# A nanobody on a charged and nonpolar helical surface

A site that places arginines beside exposed leucines poses a chemical problem: a binder must satisfy charges that are comfortable in water while covering hydrocarbon next door. Here that largely helical site belongs to a polymerase beta nucleotidyltransferase domain-containing protein, and the binder is a nanobody. All structures and binding effects below are computed, not measured in a laboratory.

Target sequence: MDRILLNNVFTDEETNALRELKSTLRGLLGNNLVKLVLYGSRVRGDYDTESDIDVAVIIKGLTRELKNQILDVVAEIEIKYLSPLSTLVLSEEDFELLKKRERRIALDIEREGISL

Starting nanobody: QWQLVESGGGLVQAGGSLRLSCTASGFTIGDHNMGWYRQTAGNEREWVAFIDTGGETDYADSVEGRFTISRDNAKNTVYLQMNSLKPEDTAVYYCAAFVADMERNKLSIYWGQGTPVTVSS

Computed backbone of the complex, before any changes:
């Protein structure tokens, strides 16, 4: 268990949602899953009980159909645990481009992302 | 042709142990990430345990330290060793195989039929 998940940053339901998300996406995507990371206020420590849980999913070979299926998995987990997950799904190529262009979202994921 | 068949469920006293088995036919489990889920009446199916093709495992908080997932590729079988069972563990337990067909843009979870476990007080 990641230390952030153990230090009461997340409720029990949120923790179980994140663990199930990890296992399901690792299961489905295997080696095509490049990154699965938490970022944003929960990771920085400047959060409250209403703060989003920000998740980035970076994969090889992303298509619109695969993105929709991944987002459906996220939605099912959100409903199951009543735990909203603000999820960004990007191809590896698009993530690398955002990094080259120094876009804030890519820098936040790189600087502060904690692997699930 | 592809089948997952769970076995080993039953009635057990609280504090007891059971070992569930999930045997695959028609495909090789060593090529797939695998999991165990459980479901109580009126509720959504809940994740319990995960094992990847490399043998790395993970568990839901409610079972960590009590349950162990393992795989025997020679027997094409995944196990769930359940120790220190509690009445709250009463559920139908399902084996899952994760399948990715990247050429068809299709991600699937293949399920067994389930094996019931009842833990009495």
């Amino acid at each position: 268990m990641d230390r952030i998940l153990l230090n009461n940053v997340f409720t029990d339901e949120e923790t179980n949602a994140l663990r199930e998300l990890k296992s399901t996406l690792r299961g489905l995507l295997g080696n095509n899953l490049v990154k699965l990371v938490l970022y944003g206020s929960r990771v920085r420590g400047d959060y409250d009980t209403e703060s989003d849980i920000d998740v980035a999913v970076i994969i090889k070979g992303l298509t619109r159909e695969l993105k929709n299926q991944i987002l459906d998995v996220v939605a099912e987990i959100e409903i199951k645990y009543l735990s909203p997950l603000s999820t960004l799904v990007l191809s590896e190529e698009d993530f690398e481009l955002l990094k080259k262009r120094e876009r804030r979202i890519a820098l936040d994921i790189e600087r502060e992302g904690i692997s699930l | 042709q592809w089948q997952l068949v769970e076995s080993g469920g039953g009635l057990v006293q609280a504090g007891g142990s059971l070992r569930l088995s999930c045997t695959a036919s028609g495909f090789t489990i060593g090529d797939h990430n695998m999991g165990w889920y459980r479901q109580t009446a009126g509720n959504e199916r809940e994740w319990v345990a995960f094992i990847d093709t490399g043998g790395e495992t993970d568990y839901a908080d409610s079972v960590e330290g009590r349950f162990t997932i393992s795989r025997d590729n020679a027997k094409n079988t995944v196990y769930l060793q359940m120790n220190s069972l509690k009445p709250e563990d009463t559920a139908v337990y399902y084996c899952a195989a994760f399948v990715a067909d990247m050429e068809r843009n299709k991600l699937s979870i293949y399920w067994g039929q389930g094996t019931p476990v009842t833990v009495s007080s």

Residues are numbered sequentially along each chain, without an antibody numbering scheme. In the starting model, the nanobody's framework meets target R19 and K80, its CDR1 and CDR2 loops gather around target R26 and G27, and CDR3 covers target L28, L29 and L66. Each design is made from, and compared with, the best design so far, initially the starting nanobody.

## CDR2 and the target helix

Design 1. Binder D58, in CDR2, only grazes target K22. What happens when D58N replaces its carboxylate with a neutral amide?

Prediction: The design underperforms the start by a wide margin in silico, and no reliable binding pose emerges. So slight a contact does not explain the loss, although the negative charge may complement this arginine-rich surface.

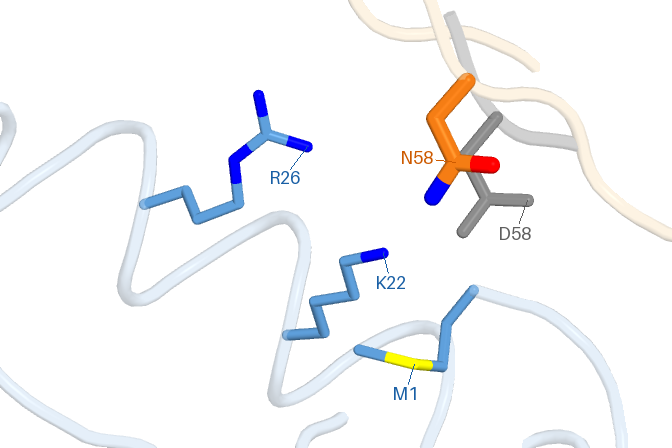
D58N near target M1, K22 and R26, with the old side chain gray, the new one orange and target residues blue. Each close-up shows one of several predicted models, with close polar atoms joined by dashes; a bond that most other predictions lack is treated as absent in the text.

Design 2. Binder F50 lies against target S23, R26 and G27. How does F50Q fare?

Prediction: It underperforms heavily in silico, leaving the nanobody's placement uncertain. Glycine exposes the helix backbone at target G27, and a flat, nonpolar ring probably covers that spot better than a flexible amide.

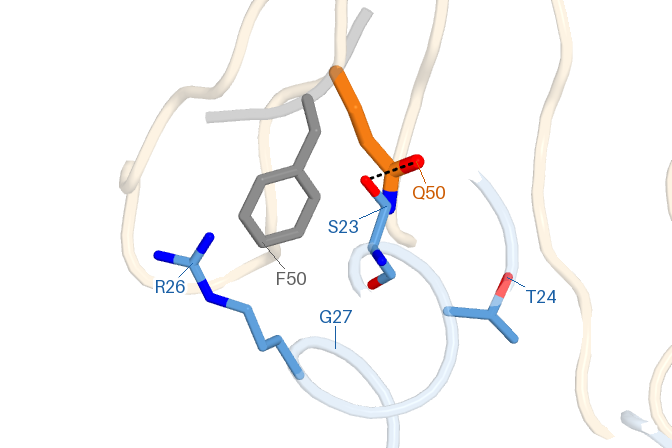
F50Q beside target S23, T24, R26 and G27.

Design 3. F50H puts an imidazole at the same position, while S108D adds an acid where CDR3 brushes target L28. What does the pair do?

Prediction: The pair underperforms greatly in silico and yields no dependable pose. Histidine is smaller and more polar than phenylalanine, and aspartate may be costly beside a leucine, so either substitution could be responsible.

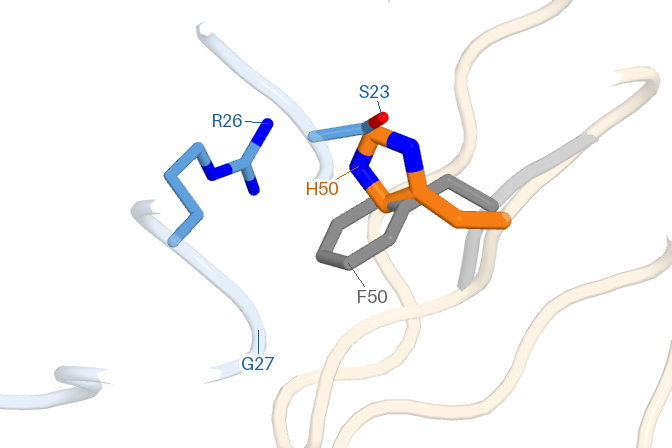
F50H laid onto the earlier design's pose, with target S23, R26 and G27.

## CDR3 and the leucine patch

Design 4. Binder L107 nestles among target L28, L29 and L66, and its backbone hydrogen-bonds to target Q69. What follows from L107Q?

Prediction: This design underperforms in silico. The nanobody adopts a different pose, in which Q107 contacts target A75 and E78, hydrogen-bonding to E78 and to the backbone of A75. A polar amide probably suits the leucine patch poorly, and the new bonds do not appear to compensate.

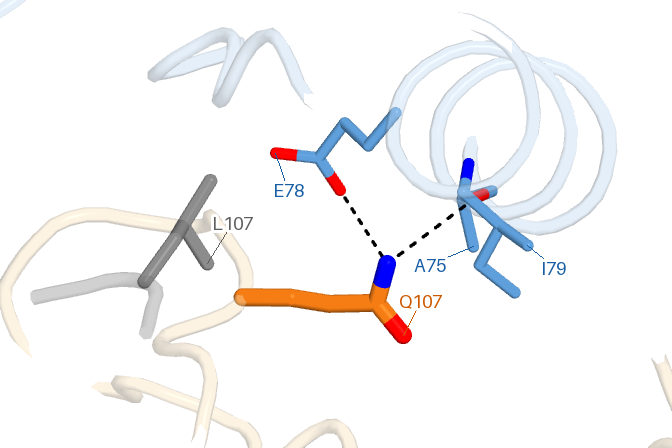
L107Q with target A75, E78 and I79, the old binder laid onto the new pose.

Design 5. Binder F98 rests on target T24, G27 and L28. What is the effect of adding a hydroxyl through F98Y?

Prediction: F98Y outperforms the start in silico and is carried forward. The ring still covers target G27 and L28, but the T24 contact drops away and no new hydrogen bond appears. The contacts therefore do not explain the gain.

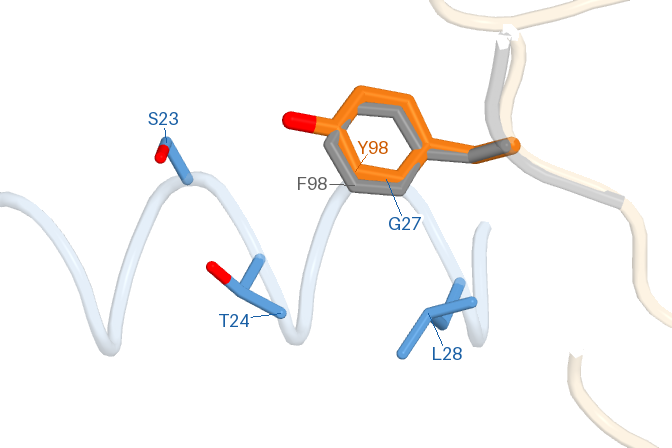
F98Y beside target S23, T24, G27 and L28.

Design 6. Y98S removes the ring lying over target G27 and L28, and A100W enlarges a binder residue that just reaches L28. How does this redistribution of bulk fare?

Prediction: In silico it greatly underperforms the best design so far, with no trustworthy pose. Serine may leave the helix uncovered, or tryptophan may crowd the interface; the effects cannot be separated.

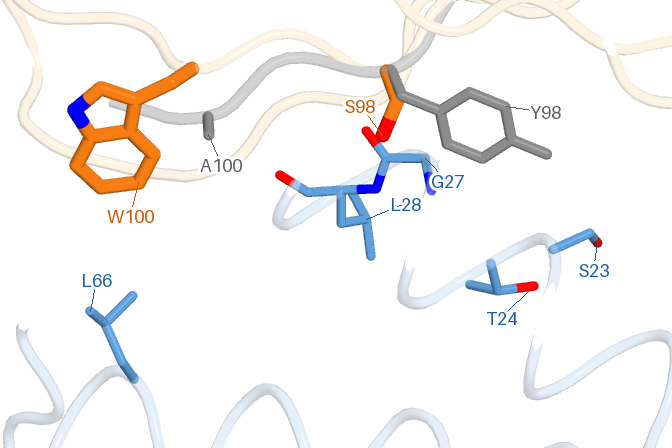
Y98S and A100W laid onto the earlier design's pose, with target S23, T24, G27, L28 and L66.

Design 7. L107P changes the leucine facing target L28, L29 and L66, while S108Y changes its neighbor at the edge of L28. What results?

Prediction: The design underperforms severely in silico, and its position on the target is unresolved. Proline restricts the backbone and lacks an amide hydrogen, which could disrupt the bond to target Q69. The bulky tyrosine may also contribute.

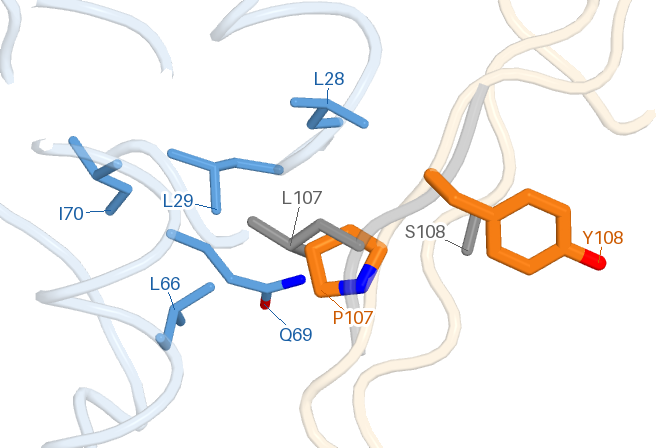
L107P and S108Y with target L28, L29, L66, Q69 and I70.

Design 8. What if A100W, at the rim of target L28, is paired with L107H, within the target's leucine patch?

Prediction: This combination underperforms by far in silico, without a settled pose. A polar histidine among leucines is a plausible cause, consistent with L107Q, but the tryptophan could be just as disruptive.

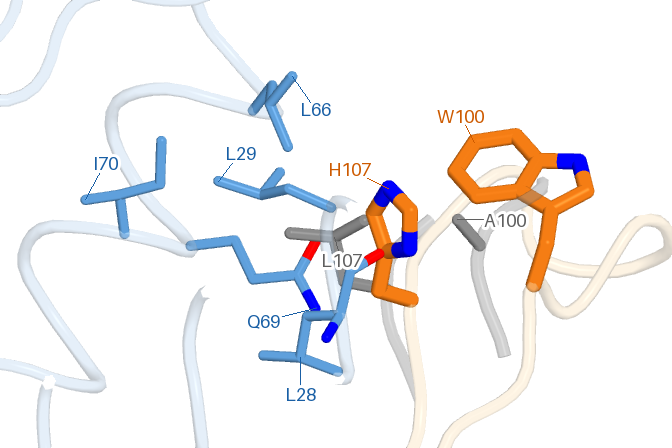
L107H and A100W with target L28, L29, L66, Q69 and I70.

## Around target R26 and L66

Design 9. Binder D52 forms a salt bridge with target R26, and binder V99 skims target L28. D52E and V99I each add a carbon. How do they fare together?

Prediction: They underperform in silico. E52 keeps the salt bridge and I99 remains a marginal contact, so the contacts offer no clear reason.

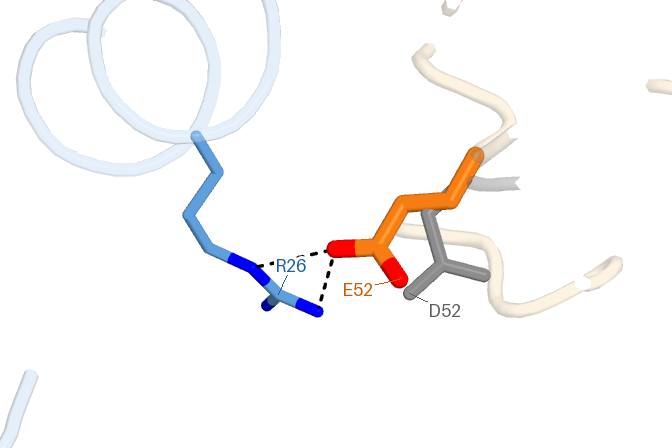
D52E beside target R26.

Design 10. Binder N33, in CDR1, sits against target G27 and hydrogen-bonds to the backbone of R26 and G27. Binder M102, in CDR3, leans on target N32 and L66. What do N33A and M102F do?

Prediction: Together they outperform the best design so far in silico, and both are carried forward with F98Y. A33 gives up the hydrogen bonds but stays against target G27. F102 keeps methionine's partners and adds target L29, while binder Y98 gains contact with target T24. Fuller nonpolar packing may outweigh the lost bonds, though neither substitution can be credited alone.

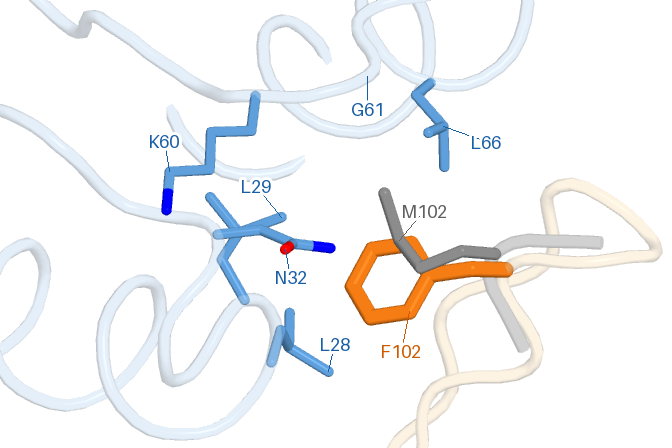
M102F among target L28, L29, N32, K60, G61 and L66.

Design 11. Binder K106 makes only glancing contact with target L66 and Q69, while binder L107 sits in the leucine patch. What comes of K106S with L107Y?

Prediction: The result underperforms sharply in silico and cannot be placed with confidence. Tyrosine may be too large or too polar for the space leucine fills, although losing the lysine could also matter.

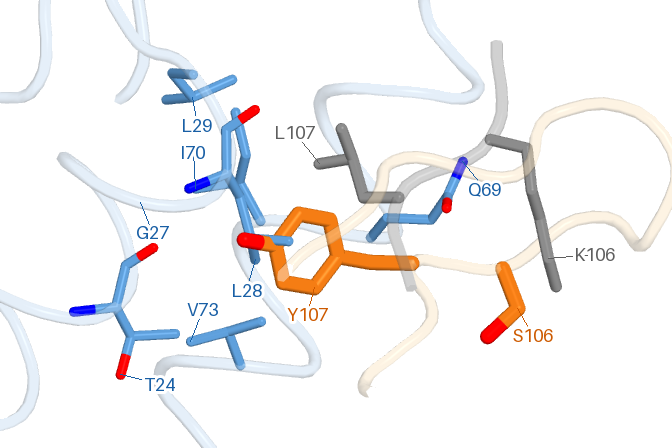
L107Y and K106S laid onto the earlier design's pose, with target residues including L28, L29, Q69 and I70.

Design 12. Binder N105 contacts target T63, E65 and L66, hydrogen-bonding to T63 and, through its backbone, to Q69. How does N105W fare alongside K106S, at the fringe of target L66 and Q69?

Prediction: It underperforms by a large margin in silico. W105 retains the backbone bond and still meets target T63 and E65, but the T63 hydrogen bond is gone and neither new residue reaches L66. Those losses may explain the result, with each substitution's share unknown.

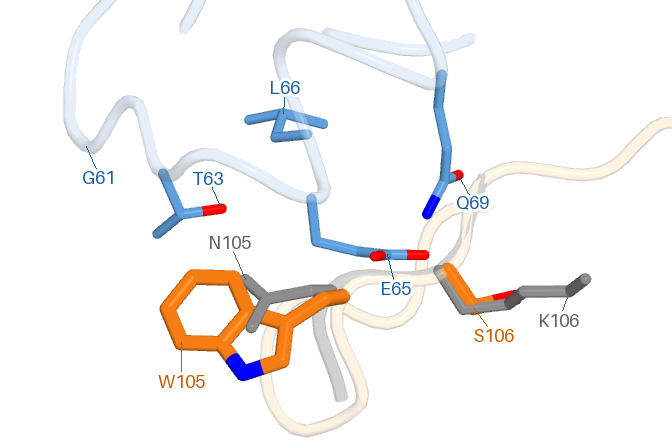
N105W and K106S with target G61, T63, E65, L66 and Q69.

## The helix face and the loop at target T63

Design 13. F50E puts an acid in place of the ring covering target S23, R26 and G27. What does a negative charge do here?

Prediction: F50E underperforms drastically in silico, giving no credible pose despite the nearby arginine. As with glutamine and histidine, the likely cost is lost nonpolar cover, here compounded by drawing a charge out of water.

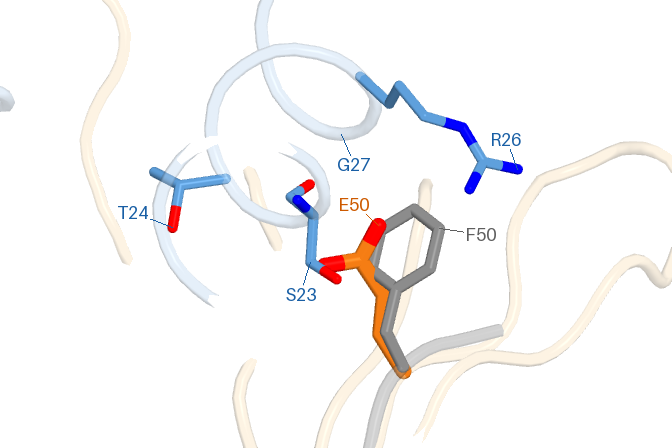
F50E laid onto the earlier design's pose, with target S23, T24, R26 and G27.

Design 14. Binder E56 forms a salt bridge with target R26, whereas binder E103 has no lasting target contact. What follows from E56D and E103R?

Prediction: The design roughly matches the best design so far in silico, and neither substitution is kept. The shorter D56 scarcely reaches R26, and R103 finds no steady partner. This bridge may be dispensable because binder D52 also pairs with R26, unless the substitutions offset each other.

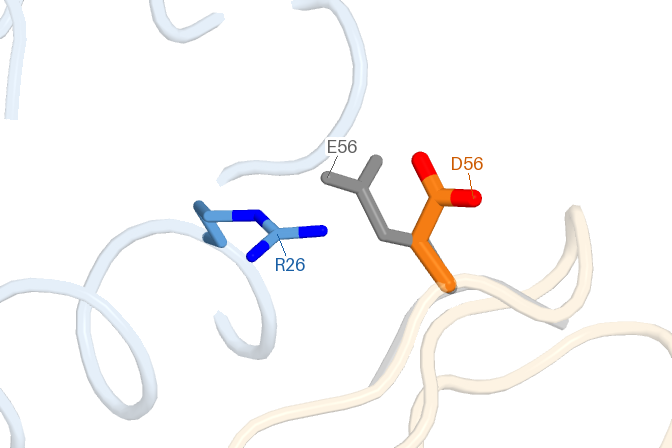
E56D beside target R26.

Design 15. Binder Y98 now covers target T24, G27 and L28. How does Y98L, with a branched aliphatic side chain, compare?

Prediction: Leucine greatly underperforms tyrosine in silico, and no well-defined complex emerges. Hydrophobicity alone seems insufficient; this stretch of helix probably suits a broad, flat ring.

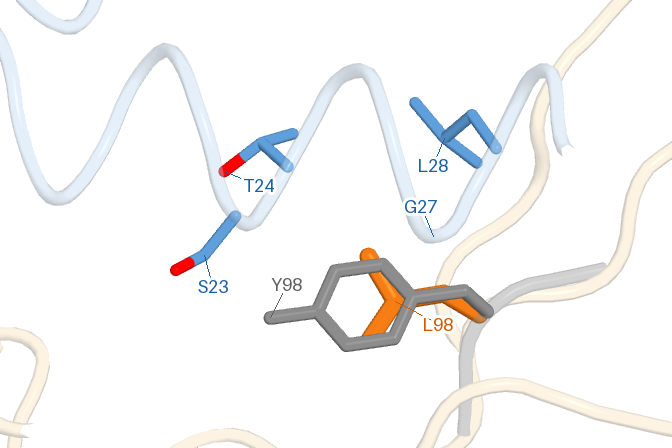
Y98L laid onto the earlier design's pose, with target S23, T24, G27 and L28.

Design 16. A33N returns asparagine to the position against target G27, and N105W replaces the amide bonded to target T63. What is their joint effect?

Prediction: They underperform heavily in silico. N33 regains its bonds to the target backbone. W105 keeps contact with target T63 and L66 and the backbone bond to Q69, but loses E65 and the T63 hydrogen bond. Design 12 also lacks that bond, which casts suspicion on N105W without isolating it.

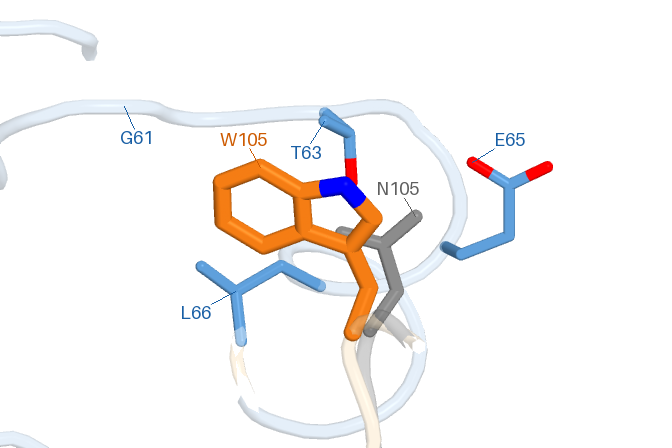
N105W with target G61, T63, E65 and L66.

## The whole interface

The best design overall is design 10, carrying N33A, F98Y and M102F. It far outperforms the start in silico, and its interface is predicted with confidence.

Final nanobody: QWQLVESGGGLVQAGGSLRLSCTASGFTIGDHAMGWYRQTAGNEREWVAFIDTGGETDYADSVEGRFTISRDNAKNTVYLQMNSLKPEDTAVYYCAAYVADFERNKLSIYWGQGTPVTVSS

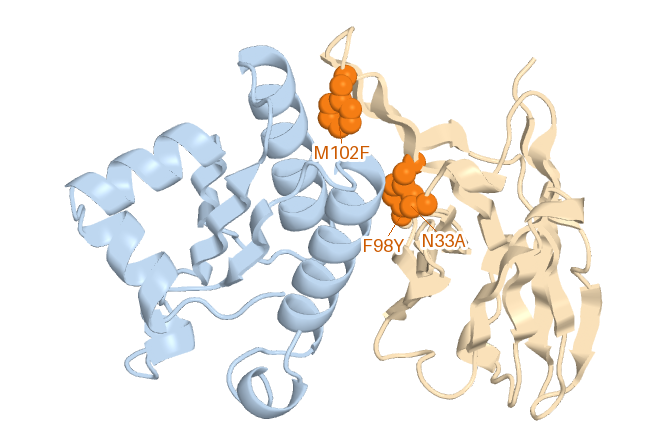
The final complex, with the target pale blue, the binder pale orange and side chains that differ from the start as orange spheres.

The predictions favor aromatic rings over the helix around target G27: phenylalanine at binder position 50 and tyrosine at 98, with binder W47 covering target R19, E20 and S23 nearby. At the leucine patch they favor binder L107, along with F102, which is tested only together with a small A33 against the helix.

Around this core, the favored binder is polar. Its D52 and E56 pair with target R26, though E56 appears more tolerant of change, and its D58, D61 and E64 pair with target R19 in the final model. Binder N105 supplies a compact hydrogen-bonding partner for target T63, while the backbone at binder positions 105 and 107 engages target Q69.

For predicted binding, avoid polar replacements at binder positions 50 and 107, losing the ring at 98, and neutralizing D58. Tryptophan at 100 or 105 and proline at 107 also look unfavorable, although that evidence comes only from paired substitutions.